User: The surface this binder covers is a mostly helical patch, with greasy and charged side chains, on a DUF6922 domain-containing protein from Candidatus Sungbacteria.

Target sequence: METSMRVASLPEFFRPILWSYDMRQIDIWRDKKTIIVQSLNYGDLEHWQWLVRTYGREEIKKLLAEIPITEFRPRVRRLIMLIFGIEVFSHASRSTH

Starting two-helix minibinder: MTEEEREEIEKIESLIEFAEELIRELPKKGLSEDDERELRRILKRMKRRLKRTLRALKKIFSQ

Modelled complex:
């Protein structure tokens, strides 16, 4: 593997939602979970489209099933179900309150 | 029109299409009427903003 730029570089519009990260050191495959969580919590249509095109809906669904629903803001949870076709988070369906 | 200008137009057009797809999928997700209405409002607002941007850019780039 030559460099992370060969795999795919993160577009500049990610800078505002990844404010605590050095974008030059981000690997879009190694850091996939962080990028997804930040994009869903703080991003907009541009970020979401990029996620779907880069990782694919199936891979994102797989990862979302492993991330605790409490990582996501309440308002975002409904958007996640819409964008990725997730009917029920396993953690959400098991919540007592 | 330059290559960069054309690419920017196409990106915004693609985002508008993505928003329209999400709006079409809303009734199929089993959401409450209140949740669906709120999400529809949010997505339509995003789409309107993108359409205004697209219109403005097309005007500027055609000069």
């Amino acid at each position: 593997m030559e460099t992370s730029m060969r795999v795919a570089s993160l577009p500049e519009f990610f800078r505002p939602i990844l404010w605590s990260y050095d974008m030059r050191q981000i690997d879009i495959w190694r850091d996939k979970k962080t990028i997804i969580v930040q994009s869903l919590n703080y991003g907009d249509l541009e970020h979401w489209q990029w996620l779907v095109r880069t990782y694919g809906r199936e891979e994102i669904k797989k990862l979302l099933a492993e991330i605790p629903i409490t990582e996501f803001r309440p308002r975002v949870r409904r958007l996640i179900m819409l964008i990725f076709g997730i009917e029920v988070f396993s953690h959400a369906s098991r919540s007592t309150h | 029109m330059t290559e960069e200008e054309r690419e920017e137009i196409e990106k915004i057009e693609s985002l508008i299409e993505f928003a329209e797809e999400l709006i079409r999928e809303l009734p199929k997700k089993g959401l409450s009427e209140d949740d669906e209405r709120e999400l529809r409002r949010i997505l339509k607002r995003m789409k309107r903003r993108l359409k205004r941007t697209l219109r403005a850019l097309k005007k500027i780039f055609s000069q």

Advisor: All structures and outcomes here are computed, so any statement about binding is a prediction from a modelled interface.

User: The first round makes p.Lys11Val in the binder, whose lysine forms a salt bridge with target Glu46. What happens?

Advisor: It ranks far worse than the start, and no reliable placement emerges. Valine is short and uncharged, so losing the salt bridge is a likely cause.

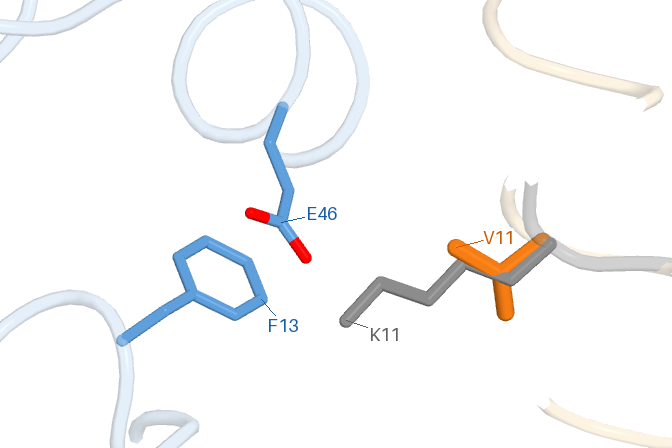
p.Lys11Val overlaid on the earlier pose near target Phe13 and Glu46, with the old side chain gray, the new one orange and target residues blue. Dashes in these pictures mark polar contacts in a single prediction; some don't hold up in repeat predictions, and the text doesn't count them.

User: Next come p.Leu15Tyr, p.Glu25Lys and p.Leu43Trp. Leu15 rests on target Leu45, Glu46 and Gln49; Leu43 meets target Leu82, which Glu25 only grazes.

Advisor: Predicted affinity falls steeply, and the pose becomes uncertain. The larger rings may crowd the interface, though no single substitution can be blamed.

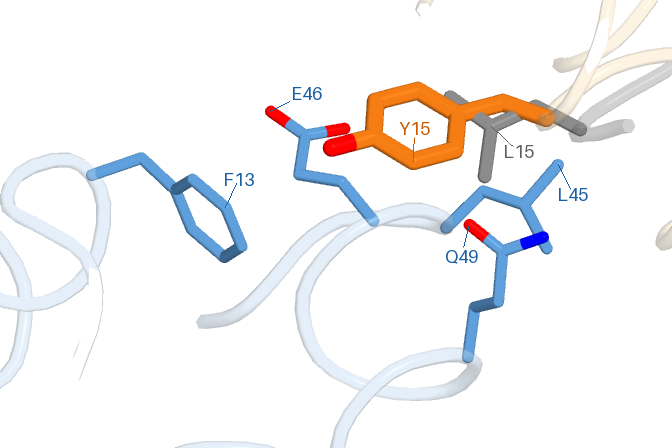
p.Leu15Tyr beside target Phe13, Leu45, Glu46 and Gln49.

User: What about p.Leu31Phe? This loop leucine has no steady hold on the target.

Advisor: It ranks far better and becomes the best design so far. Phe31 lies against target Arg78, Met81 and Leu82, its broad ring probably covering nonpolar surface that leucine misses.

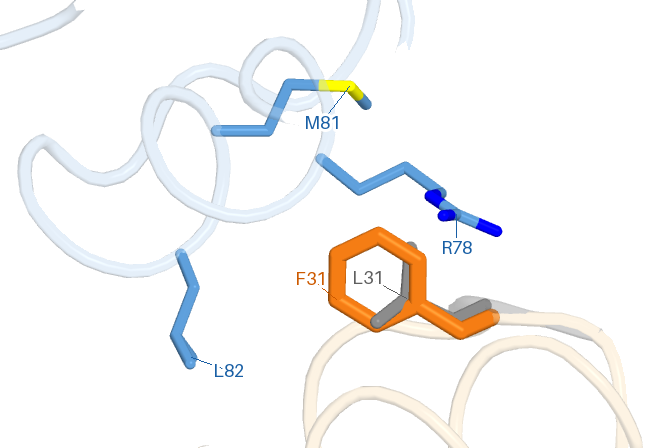
p.Leu31Phe with target Arg78, Met81 and Leu82.

User: Building on that, consider p.Glu21Lys, p.Glu25Leu and p.Leu39Phe. Glu21 pairs with target Arg57, Glu25 brushes target Leu82, and Leu39 sits against target Arg78 and Leu79.

Advisor: The trio underperforms badly in silico. Leu25 and Phe39 keep the same partners and binder Ala19 gains target Leu45, but Lys21 puts a positive charge near target Arg57. Repulsion is plausible, though not tested alone.

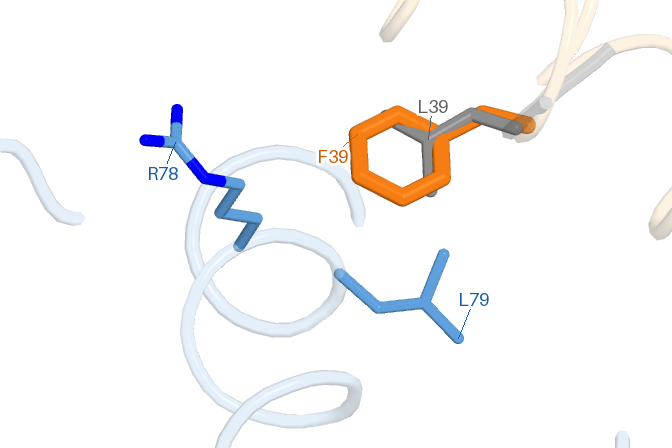
p.Leu39Phe next to target Arg78 and Leu79.

User: And p.Phe18Asn, p.Phe31His and p.Leu50Thr? Phe18 nestles against target Leu45, Trp48 and Gln49, Phe31 has its contacts with target Arg78, Met81 and Leu82, and Leu50 skims target Leu45.

Advisor: This ranks far below the best design so far, without a dependable pose. All three become more polar, which probably suits these greasy surfaces poorly.

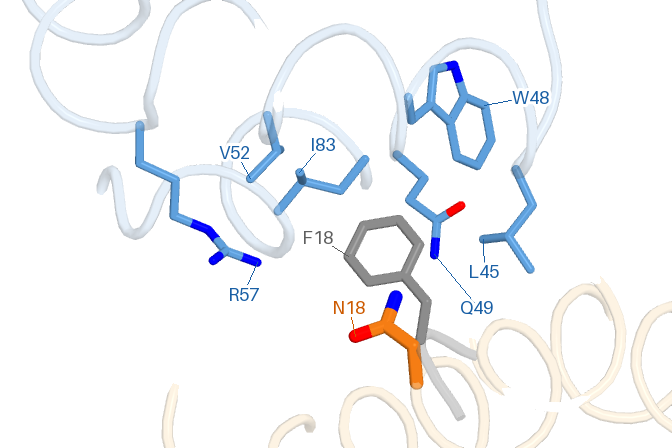
p.Phe18Asn overlaid on the earlier pose, near target Leu45, Trp48 and Gln49.

User: How does p.Leu22Met fare? The leucine touches target Leu82 and Ile83.

Advisor: Predicted affinity drops sharply. Methionine reaches the same residues, so the contacts don't explain it; leucine's branched shape may simply fit better.

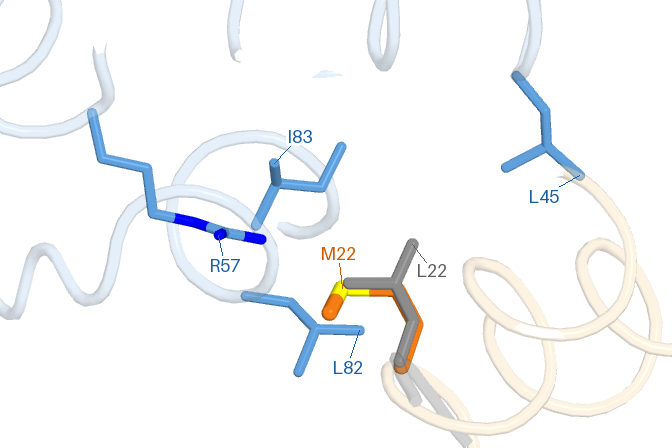
p.Leu22Met with target Leu45, Arg57, Leu82 and Ile83.

User: Then p.Ser14Thr, p.Phe18Asp and p.Glu38Gln. Ser14 hydrogen-bonds to target Gln49 and Arg53, Phe18 covers target Leu45, Trp48 and Gln49, and Glu38 barely reaches target Arg78.

Advisor: The variant ranks far worse and cannot be placed with confidence. Burying aspartate against nonpolar side chains would be costly, although the other substitutions may contribute.

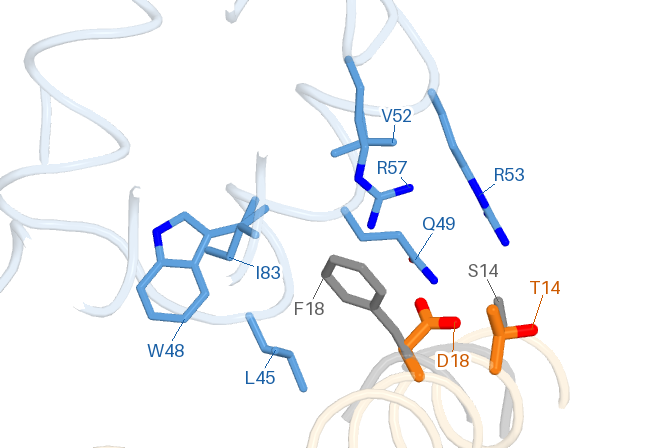
p.Phe18Asp and p.Ser14Thr overlaid on the earlier pose, near target Trp48, Gln49 and Arg53.

User: What of p.Lys29Gln with p.Met46Arg? Lys29 leans on target Leu82, and Met46 on target Leu45 and Trp48.

Advisor: Predicted affinity rises, and both are carried forward. Gln29 hydrogen-bonds to the target backbone at Met81 and Ile86. Arg46 touches target Leu45 and forms a salt bridge with target Asp44, while binder Ala19 also meets Leu45. Either new polar link could account for the gain.

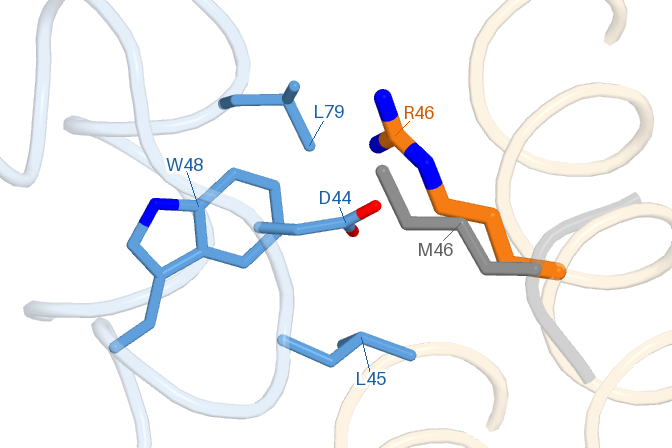
p.Met46Arg among target Asp44, Leu45, Trp48 and Leu79.

User: The next round is p.Lys44Leu, at a binder position with no steady target contact.

Advisor: The ranking is essentially unchanged, so lysine stays. Leucine finds no partner either. Binder Lys11 loses packing with target Glu46, and Phe31 with target Leu82, at no evident cost.

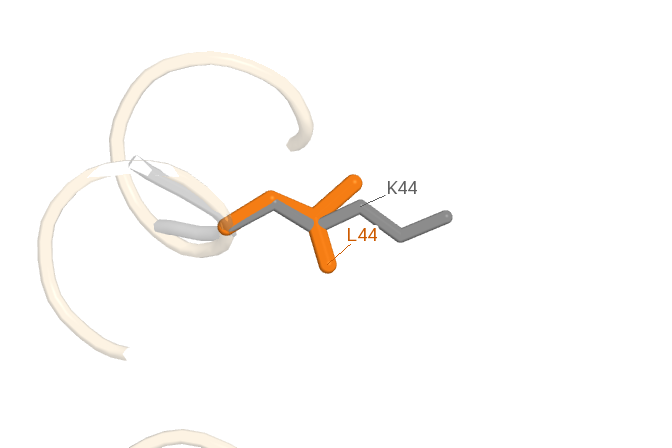
p.Lys44Leu, with no target residue close enough to draw.

User: How about p.Glu7Arg and p.Gln29Arg? Glu7 has no lasting partner, while Gln29 bonds to the backbone of target Met81 and Ile86.

Advisor: Predicted affinity holds about level, and neither is kept. Arg7 remains unengaged. Arg29 bonds to the backbone of target Leu82 and touches target Gly85, perhaps trading one backbone grip for another.

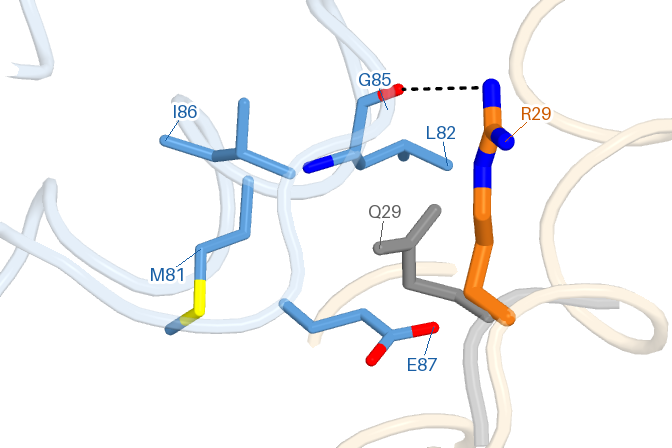
p.Gln29Arg near target Met81, Leu82, Gly85 and Ile86.

User: Now p.Phe18Ile, p.Leu22Tyr and p.Glu38Tyr. Phe18 contacts target Leu45, Trp48 and Gln49, Leu22 meets target Leu82 and Ile83, and Glu38 by now pairs with target Arg78.

Advisor: They underperform heavily in silico, leaving the binding mode unresolved. Reshaping two neighbouring hydrophobic contacts while removing a salt bridge offers several possible causes.

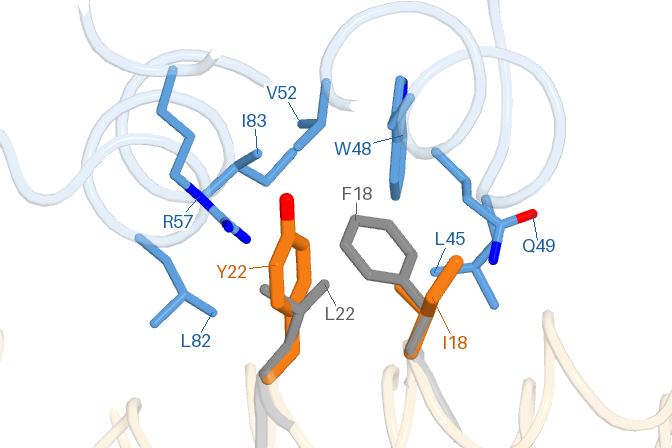
p.Phe18Ile and p.Leu22Tyr overlaid on the earlier pose, near target Trp48, Leu82 and Ile83.

User: And p.Phe18Val, p.Leu22Asn and p.Asp35Tyr? Phe18 and Leu22 have those same partners, and Asp35 lies against target Arg78 in a salt bridge.

Advisor: This ranks far worse, with no trustworthy pose. Valine and asparagine probably leave greasy surface poorly covered, and tyrosine lacks aspartate's charge.

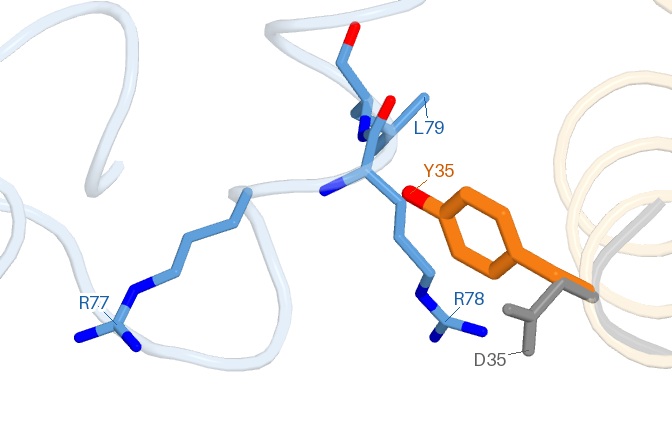
p.Asp35Tyr overlaid on the earlier pose, near target Arg77, Arg78 and Leu79.

User: What does p.Phe61Tyr do? This residue, near the binder's end, makes no steady target contact.

Advisor: It ranks about even and is not adopted. Tyr61 also stays clear of the target, which likely explains the tolerance, though binder Lys11 loses its packing with target Glu46.

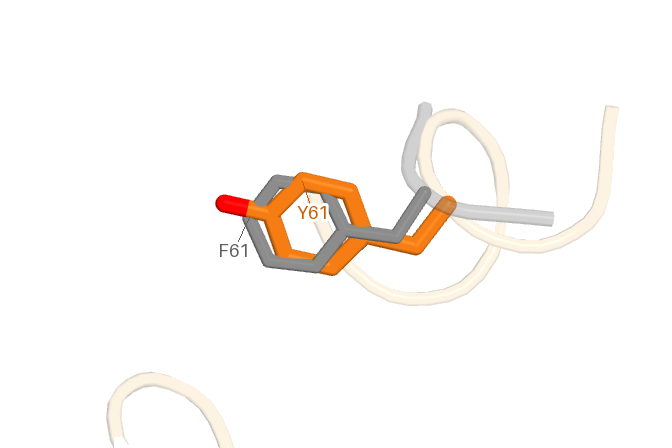
p.Phe61Tyr, with no target residue in drawing range.

User: And p.Arg45Gly, in the binder's second helix, where the arginine has no regular target partner?

Advisor: Predicted affinity hardly moves, and arginine is retained. Glycine makes no contact either, and its tendency to loosen helices has no visible effect here.

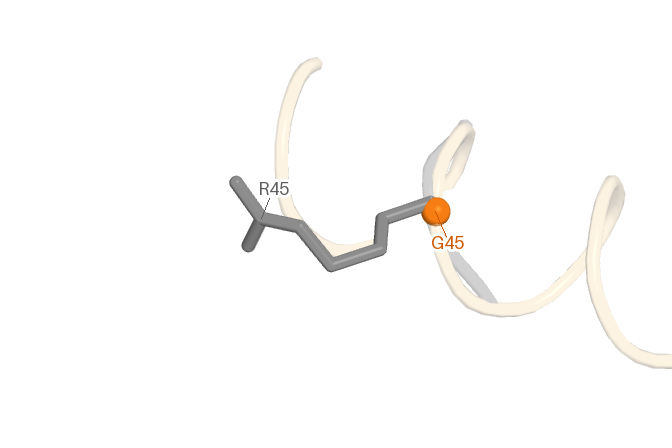
p.Arg45Gly, with no target residue nearby to show.

User: Next is p.Phe31Tyr, changing the ring that rests on target Arg78, Met81 and Leu82.

Advisor: It ranks far worse. Tyr31 still touches target Arg78 and hydrogen-bonds to the backbone there and at Leu82, but no longer packs against Met81 or Leu82. Binder Gln29 gains contact with target Leu82 while losing its bond to target Ile86, and Lys11 packs less against target Glu46. The new hydrogen bonds apparently cannot replace the hydrophobic fit.

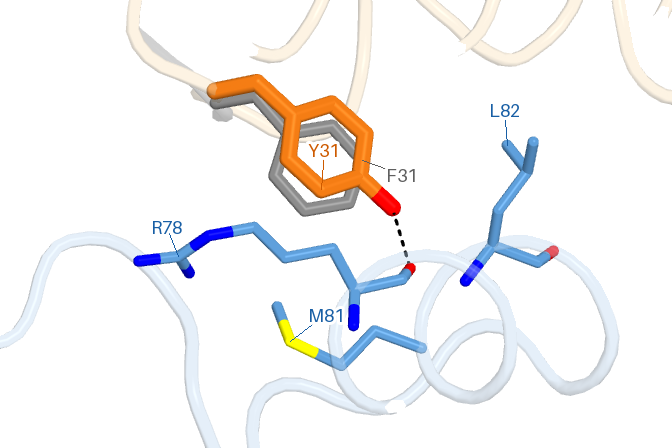
p.Phe31Tyr beside target Arg78, Met81 and Leu82.

User: What about p.Leu15Arg, p.Phe18Asn and p.Arg46Phe? All three original residues touch target Leu45. Leu15 also meets target Glu46 and Gln49, Phe18 target Trp48 and Gln49, and Arg46 pairs with target Asp44.

Advisor: Predicted affinity plunges, and the docking is uncertain. Putting polar groups around target Leu45 and removing the salt bridge could each hurt.

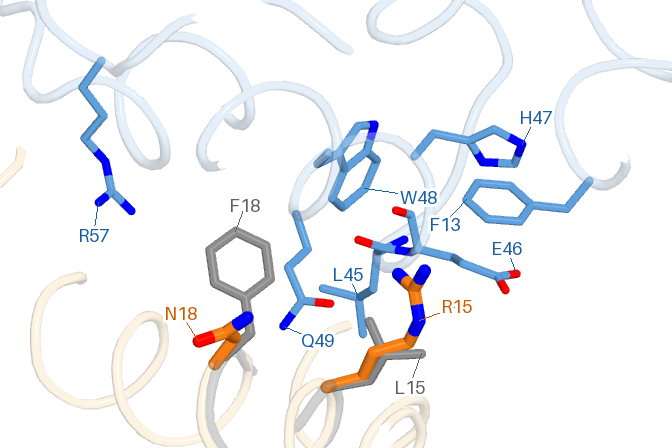
p.Leu15Arg and p.Phe18Asn overlaid on the earlier pose, near target Leu45, Glu46, Trp48 and Gln49.

User: Then p.Lys11Met, p.Phe18Leu and p.Leu43Ala. Lys11 pairs with target Glu46, Phe18 covers target Leu45, Trp48 and Gln49, and Leu43 lightly touches target Leu79 and Leu82.

Advisor: The set underperforms severely in silico, and no convincing placement appears. Losing Lys11's charge echoes the first round, but the two smaller side chains may also leave gaps.

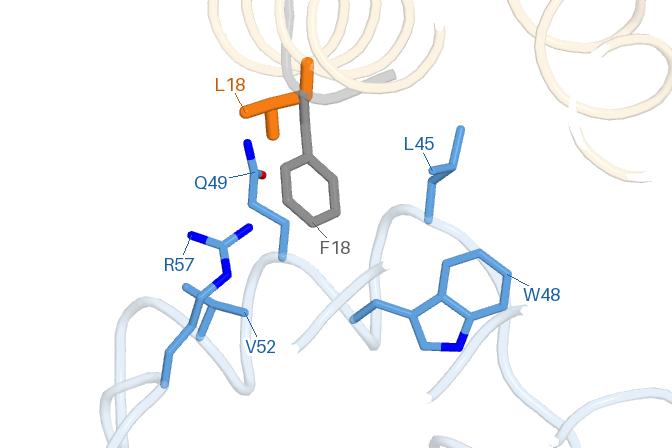
p.Phe18Leu overlaid on the earlier pose, near target Leu45, Trp48 and Gln49.

User: How does p.Phe18Met do alone, replacing the ring against target Leu45, Trp48 and Gln49?

Advisor: It ranks far worse. Methionine keeps those partners, but binder Ser14, Ala19 and Glu21 lose their links to target Arg53, Leu45 and Arg57, respectively. The rigid ring may seat the whole first helix, which fits the decline of every variant that replaces it.

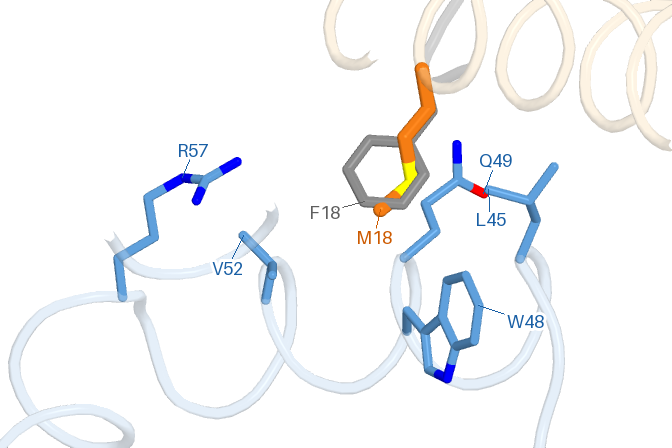
p.Phe18Met among target Leu45, Trp48, Gln49, Val52 and Arg57.

User: And p.Leu26Ile, p.Ile42Asn and p.Leu57Ala? Leu26 touches target Leu82; the other two have no steady target contacts.

Advisor: Together they outperform the best design so far in silico and are kept. Ile26 stays on target Leu82, Asn42 grazes target Leu79, and Ala57 remains unengaged. Binder Gln29 trades its bond to target Ile86 for packing and a backbone bond at target Leu82, which binder Leu22 leaves, and Leu43 settles against target Leu79. A subtle repacking may explain the gain, but no substitution can be singled out.

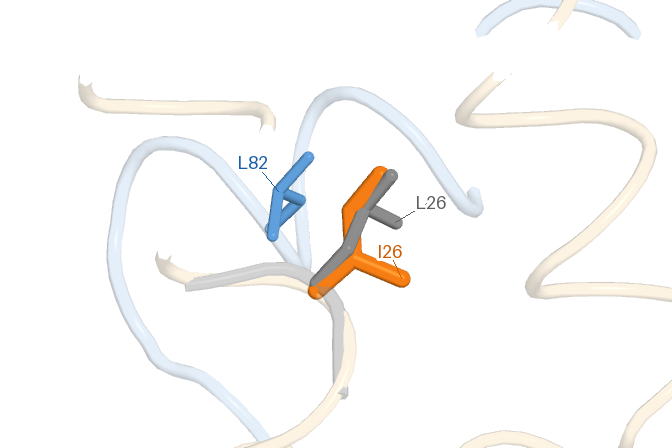
p.Leu26Ile against target Leu82.

User: Which design comes out on top?

Advisor: That last one, which ranks far better than the start and has a confidently predicted interface. It carries p.Leu26Ile, p.Lys29Gln, p.Leu31Phe, p.Ile42Asn, p.Met46Arg and p.Leu57Ala.

Final sequence: MTEEEREEIEKIESLIEFAEELIREIPKQGFSEDDERELRRNLKRRKRRLKRTLRAAKKIFSQ

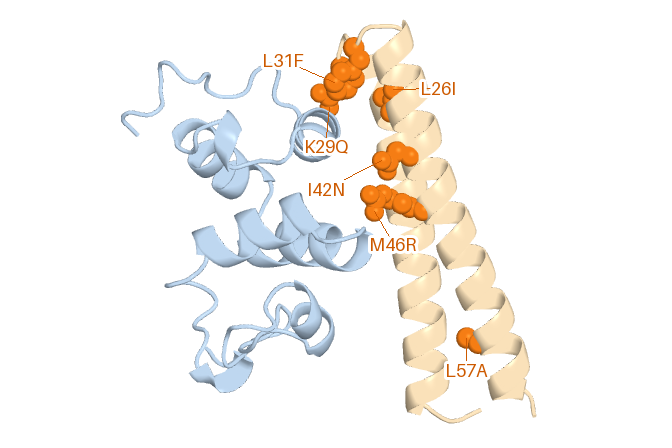
The final complex, with the target pale blue, the binder pale orange and side chains that differ from the start as orange spheres.

User: So what does this target want from a binder?

Advisor: The predictions favor well-fitted hydrophobic side chains on two patches. Around target Leu45 and Trp48, that means binder Phe18, flanked by Leu15 and Ala19. Along target Leu79, Met81, Leu82 and Ile83, it means Phe31 and Leu22, with aliphatic residues at binder positions 26, 39 and 43. Single substitutions give the clearest evidence for Phe18, Leu22 and Phe31.

Around those patches, the predictions favor complementary charges: binder Lys11 for target Glu46, Arg46 and Arg49 for target Asp44, and Asp35 for target Arg78. Of these, only Lys11 is tested alone. Binder Ser14 hydrogen-bonds to target Gln49 and Arg53, and a long hydrogen-bond donor at binder position 29 reaches the target backbone.

They disfavor removing Lys11's charge, putting methionine at binder position 18 or 22, adding a hydroxyl to Phe31 and, less certainly, placing a positive charge near target Arg57. Binder positions 44, 45 and 61, away from the interface, tolerate the changes tried but offer no predicted gain.